# Side-chain swaps in a minibinder against MBF1

The target is the transcription factor MBF1 from Gammaproteobacteria.

Target sequence: MEISERIKFMRTFKGWSQDEMAAKLHMAVSGYAKIERGETDIPFSRLKQIANTFEMELSHLIGLNEKNVFNVTGNRDTHDNSSTINVYPCQAAKFQHENEKLHFIIEQKDKEMALLQQQNIDLREVISLLKKEE

Starting binder sequence: NMLLMMARRAIRRVRRAGEQEQESVLEEFMQITIAFARWYRRTGDEDARREFMRLWYEFRSIYRMKYGN

All structures and effects on binding described here come from a structure prediction model, not from laboratory measurement.

## 1. Q to Y at position 31

The first step swaps Q to Y at position 31, in the binder's second helix. The glutamine rests against target M1 and V69 and hydrogen-bonds to the backbone of K67 and V69. The swap is predicted to weaken binding, and the starting design remains the incumbent. No reliable pose emerges, but a rigid ring is probably ill suited to replacing the amide's hydrogen bonds.

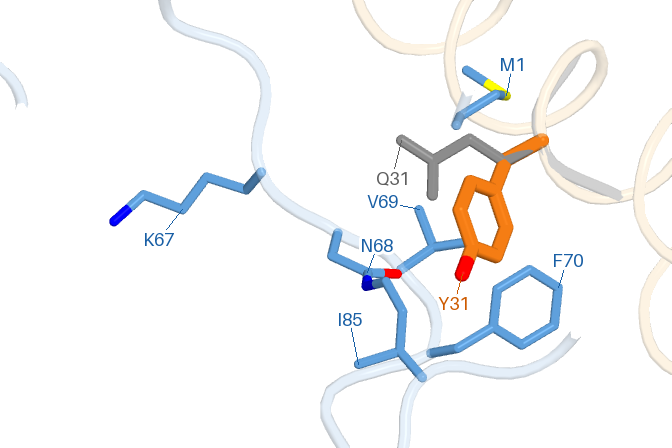
Q to Y at position 31 near target M1, K67 and V69, with the old side chain gray, the new one orange and the target's residues blue. These views use one predicted model apiece and draw its polar contacts as dashes; some don't hold up in repeat predictions, and the text doesn't count them.

## 2. I to W at position 34

One turn further along, I to W at position 34 replaces a side chain lying against target M1, E5 and R6. Predicted affinity decreases sharply, and the isoleucine stays. The model cannot place this variant with confidence; the indole may simply be too large for the space.

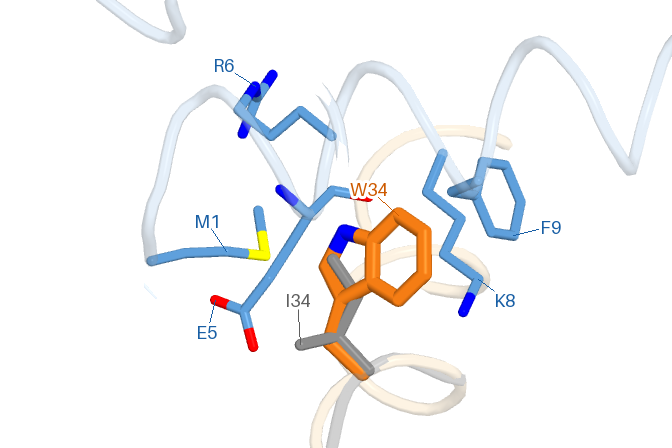
I to W at position 34, beside target M1, E5, R6 and F9.

## 3. T to V at position 33

The swap of T to V at position 33 alters a second-helix residue that touches target F9. The result is a large predicted loss, and the incumbent stands. There is no dependable pose to inspect. Since valine nearly matches threonine in shape, the hydroxyl may matter, even beside a hydrophobic ring.

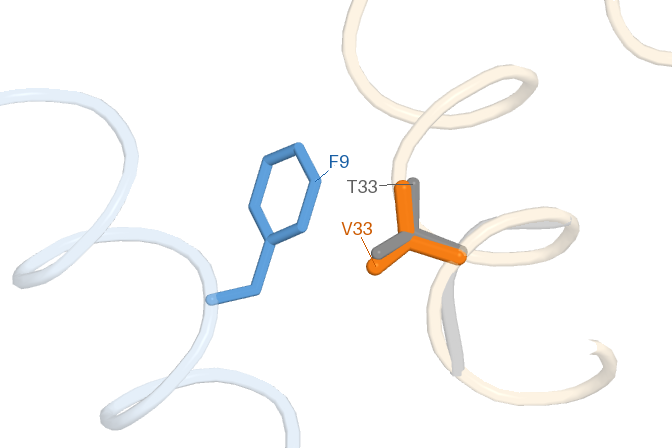
T to V at position 33, next to target F9.

## 4. R to E at position 60

In the binder's third helix, R to E at position 60 replaces an arginine that leans on target F13 and hydrogen-bonds to the backbone of F13 and K14. Binding is predicted to weaken greatly, so the arginine is retained. The variant's pose is uncertain. Arginine can donate hydrogen bonds to carbonyls at the end of a target helix, whereas glutamate cannot and would probably be repelled.

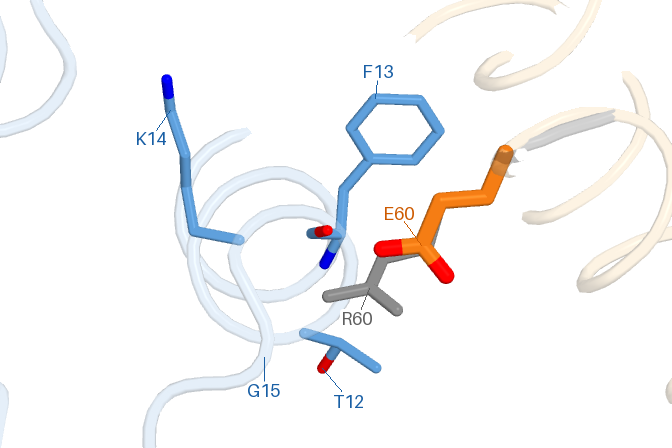
R to E at position 60, with target T12, F13, K14 and G15.

## 5. Y to K at position 63

This step swaps Y to K at position 63, where the third helix sets a tyrosine against target F13. Predicted affinity falls steeply, and the swap is discarded. No trustworthy pose is found, though a flexible, charged chain is plausibly a poor substitute for a flat ring against phenylalanine.

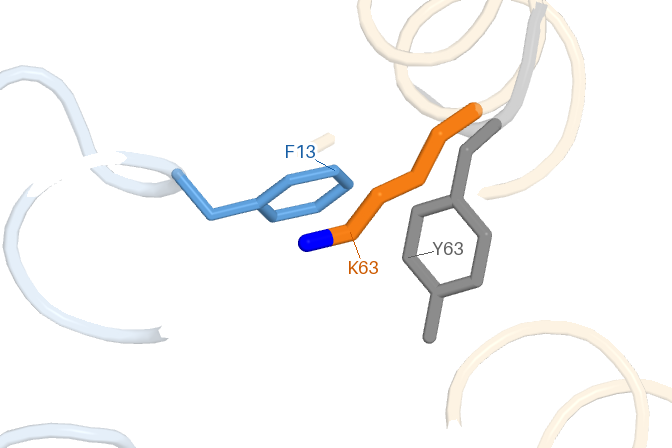
Y to K at position 63, beside target F13.

## 6. W to F at position 56

Also in the third helix, W to F at position 56 changes a residue in contact with target T12 and F13. The swap is predicted to strengthen binding, and the variant becomes the incumbent. The phenylalanine keeps those contacts and reaches target F9 too, while the pose shifts and binder R60 gives up its hydrogen bond to target K14. The smaller ring seems to fit better along the target's aromatic patch.

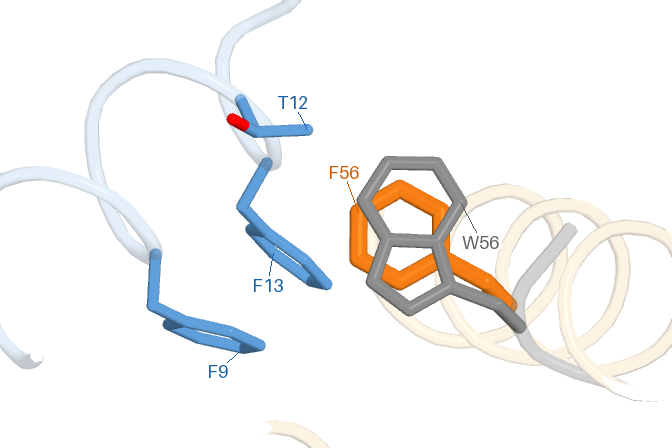
W to F at position 56, among target F9, T12 and F13.

## 7. E to W at position 23

The swap of E to W at position 23 replaces a second-helix glutamate that lies against target H60. Predicted affinity increases, and this design, which also carries F56, takes over as the incumbent. The tryptophan covers target M56 as well as H60. In the shifted pose, binder M30 meets target M1, and binder E27 escapes a close approach to the like charge of target E66. The benefit probably comes from burying more nonpolar surface, perhaps helped by that repositioning.

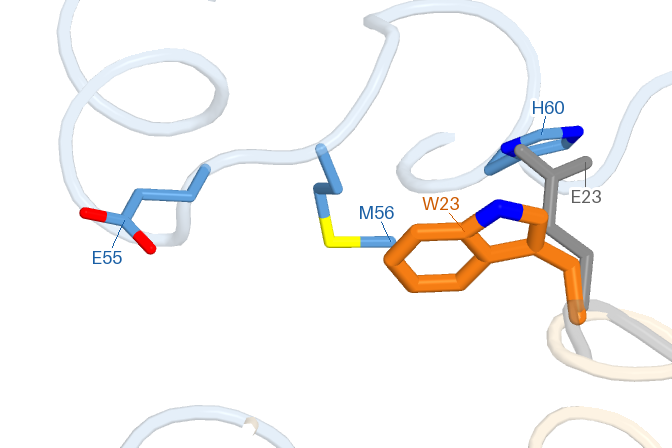
E to W at position 23, near target E55, M56 and H60.

## 8. E to D at position 27

Swapping E to D at position 27 shortens a second-helix side chain that forms a salt bridge with target R6 and touches E66. This gives a predicted loss and is not kept. The aspartate preserves both interactions, but its charge now lies close to that of E66. As the pose moves, binder L3 leaves target F70, binder E28 leaves target V69, and binder Q31 loses its hydrogen bond to target K67. Glutamate's extra length may let it reach R6 from a more favorable position.

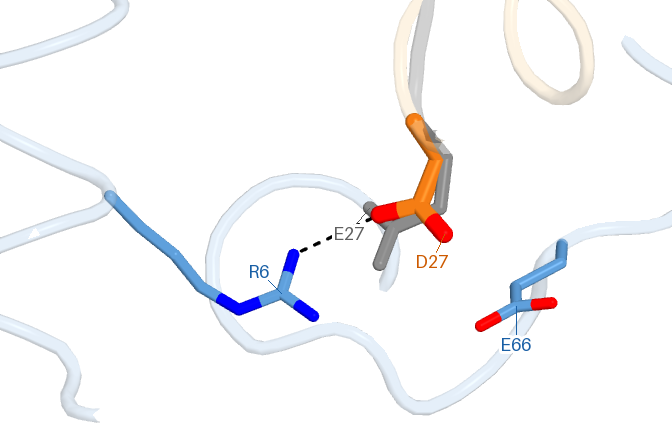
E to D at position 27, with target R6 and E66.

## 9. Y to P at position 63

The swap of Y to P at position 63 revisits the tyrosine resting on target F13. A large predicted loss follows, leaving the incumbent in place. The proline makes no lasting target contact, the pose shifts, and binder R64 and N69 both lose hydrogen bonds to target K14. Besides removing the aromatic ring, proline probably distorts the end of the third helix.

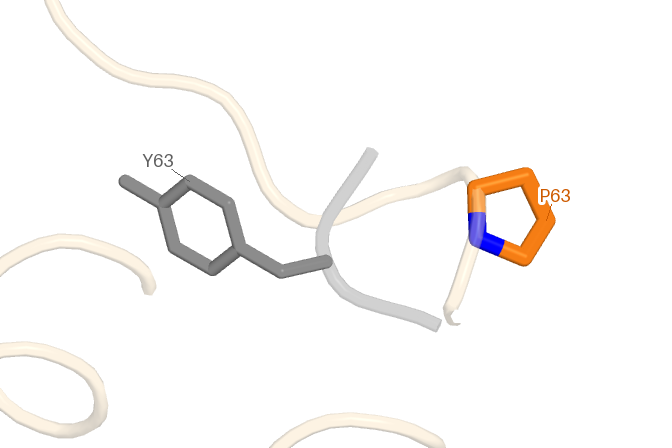
Y to P at position 63, with no target residue near enough to be drawn.

## 10. I to N at position 34

With I to N at position 34, the step replaces an isoleucine that now touches target M1 and E5. Binding is predicted to weaken, and the swap is dropped. The asparagine keeps only M1, and the altered pose separates binder L3, E27 and E28 from target F70, E66 and V69, respectively. Taken with the tryptophan variant, this suggests that the site prefers a nonpolar side chain of moderate size.

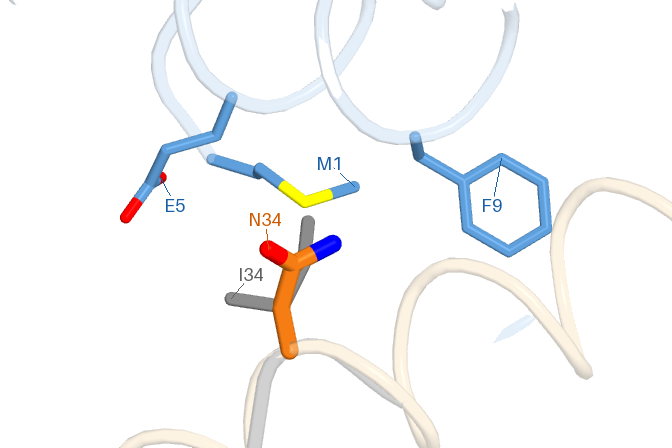
I to N at position 34, near target M1, E5 and F9.

## 11. M to L at position 30

The swap of M to L at position 30 concerns a second-helix methionine nestled among target M1, R6, F9 and M10. Predicted affinity decreases greatly, so methionine stays. In a shifted pose, the leucine touches R6 and F9 but neither target methionine. Hydrophobicity alone appears insufficient: the site seems to need the reach of a long, unbranched chain.

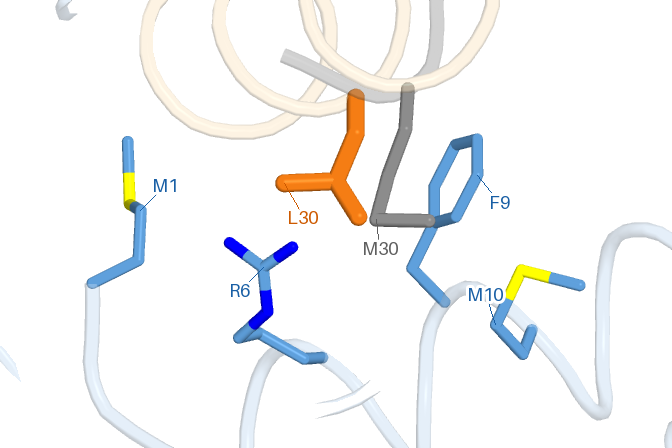
M to L at position 30, surrounded by target M1, R6, F9 and M10.

## 12. M to A at position 30 and R to Q at position 64

This step combines M to A at position 30 with R to Q at position 64. The methionine contacts target M1, R6, F9 and M10, and the third-helix arginine hydrogen-bonds to the backbone of target K14. The pair is predicted to weaken binding severely, and neither swap is kept. The binder adopts a different pose, with the alanine touching only F9 and the glutamine making no stable target contact. Lost packing at position 30 would agree with the leucine result, but the two effects cannot be separated.

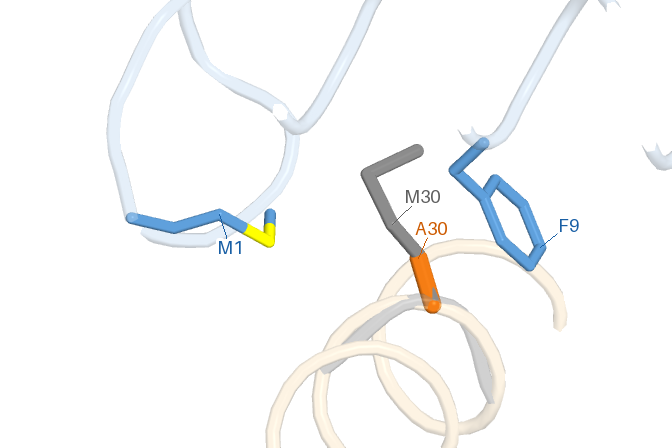
M to A at position 30, with target M1 and F9.

## 13. F to W at position 29

The swap of F to W at position 29 enlarges a second-helix ring that sits against target F9. Predicted affinity decreases, and the incumbent is unchanged. The tryptophan retains F9 and adds target F13, so the contacts do not explain the result. Its bulk may push the binder into a less favorable fit, as the pose does shift.

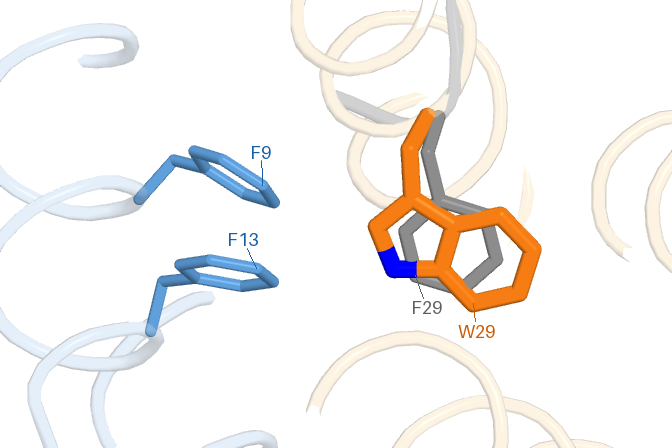
F to W at position 29, beside target F9 and F13.

## 14. Y to I at position 63

Swapping Y to I at position 63 again replaces the tyrosine on target F13. The predicted loss is large, and tyrosine remains. The isoleucine still touches F13 in a shifted pose, so contact alone is evidently not enough. Lysine, proline and isoleucine all lack an aromatic ring, which suggests that ring-to-ring packing matters here, although a role for the hydroxyl is not excluded.

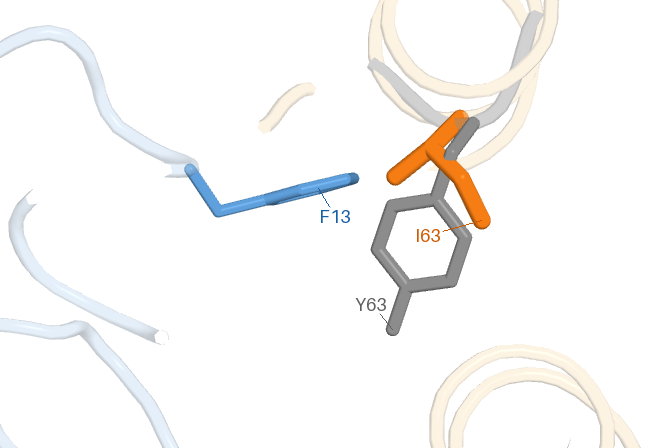
Y to I at position 63, next to target F13.

## 15. W to L at position 23

The swap of W to L at position 23 replaces the tryptophan spanning target M56 and H60. It is predicted to weaken binding and is set aside. The leucine reaches only H60. With the change in pose, binder M30 loses target M1 and binder E27 again approaches the like charge of target E66. This resembles the arrangement with glutamate at position 23, implying that the indole's breadth matters more than the mere removal of charge.

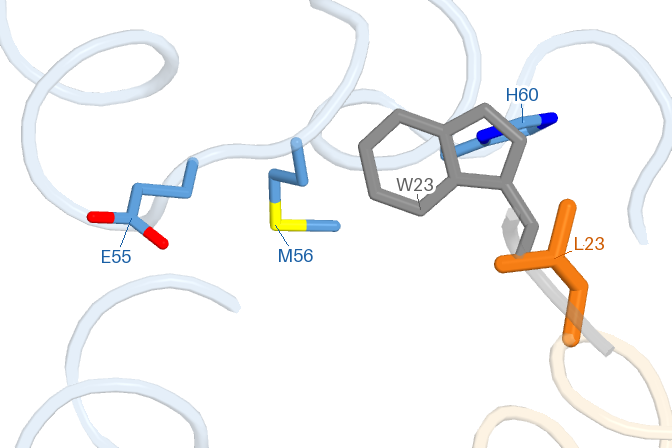
W to L at position 23, near target E55, M56 and H60.

## 16. E to Q at position 19 and T to S at position 33

This step pairs E to Q at position 19 with T to S at position 33, both in the second helix. The glutamate has no persistent target contact, while the threonine touches target F9. Together they yield a predicted gain, and both enter the new incumbent. The pose shifts, but the glutamine remains free of the target and the serine still touches F9, so the contacts offer no explanation. Serine keeps the hydroxyl that valine lacked and favors a helix more than threonine does, while glutamine removes a negative charge. Either swap could be responsible.

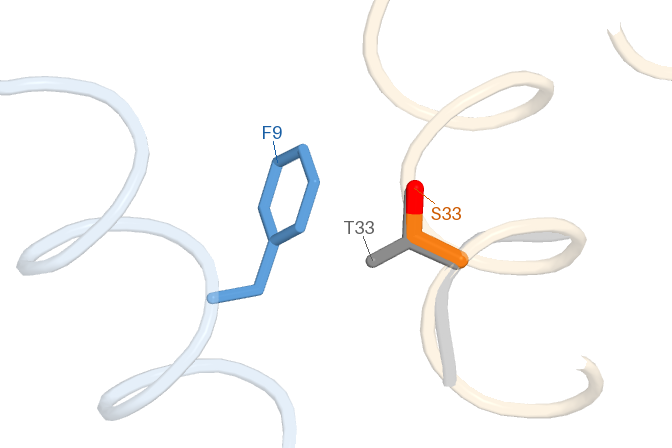
T to S at position 33, beside target F9.

## 17. F to H at position 29 and F to M at position 56

Here F to H at position 29 accompanies F to M at position 56. The first phenylalanine touches target F9, and the second touches target F9, T12 and F13. Predicted affinity drops sharply, and the incumbent keeps both rings. In the shifted pose, the histidine meets F9 and F13, while the methionine has no consistent target contact. Lost packing at position 56 and added polarity at position 29 are both plausible causes, and neither is tested alone.

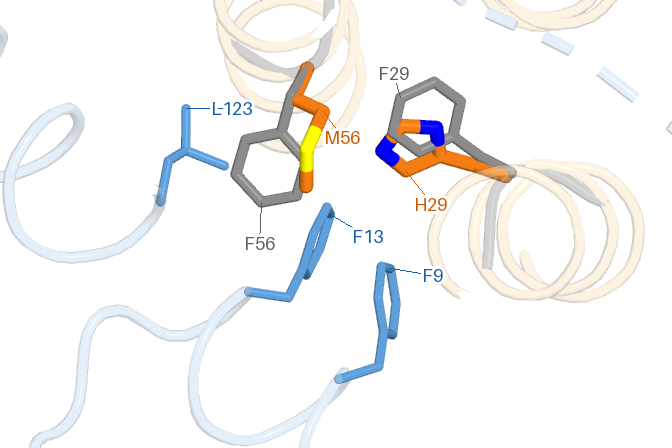
F to H at position 29 and F to M at position 56, with target F9, F13 and L123.

## The resulting design

The best design overall comes from step 16. It carries E to Q at position 19, E to W at position 23, T to S at position 33 and W to F at position 56. Its interface is modelled with confidence, and its predicted affinity is far higher than that of the starting design.

Final binder sequence: NMLLMMARRAIRRVRRAGQQEQWSVLEEFMQISIAFARWYRRTGDEDARREFMRLFYEFRSIYRMKYGN

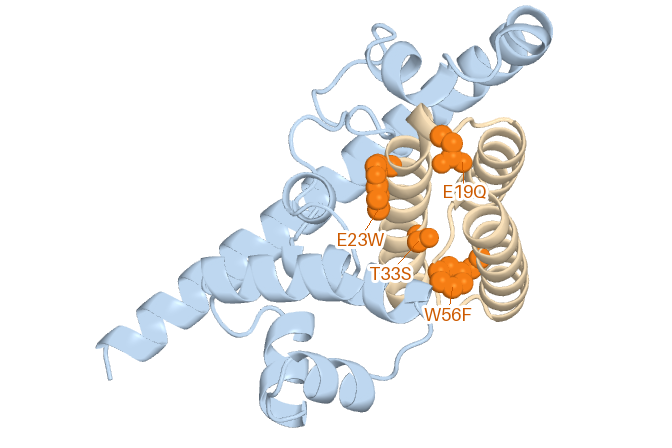
The whole final complex, with the target pale blue, the binder pale orange and the side chains that differ from the start as orange spheres.

## What this target wants from a binder

The predictions favor a close nonpolar fit around target F9, M10 and F13, supplied by the binder's second and third helices. On the binder, they favor a long, flexible methionine at position 30, phenylalanines at 29 and 56, tyrosine at 63 and a medium-sized isoleucine at 34. Binder L26 and F59 share this surface but are untested. A broad tryptophan at position 23 extends the interface to target M56 and H60. Position 33 appears to suit a small hydroxyl-bearing residue, although serine is assessed only alongside glutamine at 19.

Around this core, the predictions favor glutamate at binder position 27 to pair with target R6, glutamine at 31 beside target M1, and arginine at 60 to bond with the backbone of target F13. The modelled interface also has a salt bridge from binder R38 to target E5 and hydrogen bonds from binder R64 and N69 to target K14, none probed in isolation.

The predictions disfavor tryptophan at binder positions 29, 34 and 56, tyrosine at 31, valine at 33, asparagine at 34, a negative charge at 60, shorter side chains at 23, 27 and 30, and loss of the aromatic ring at 63.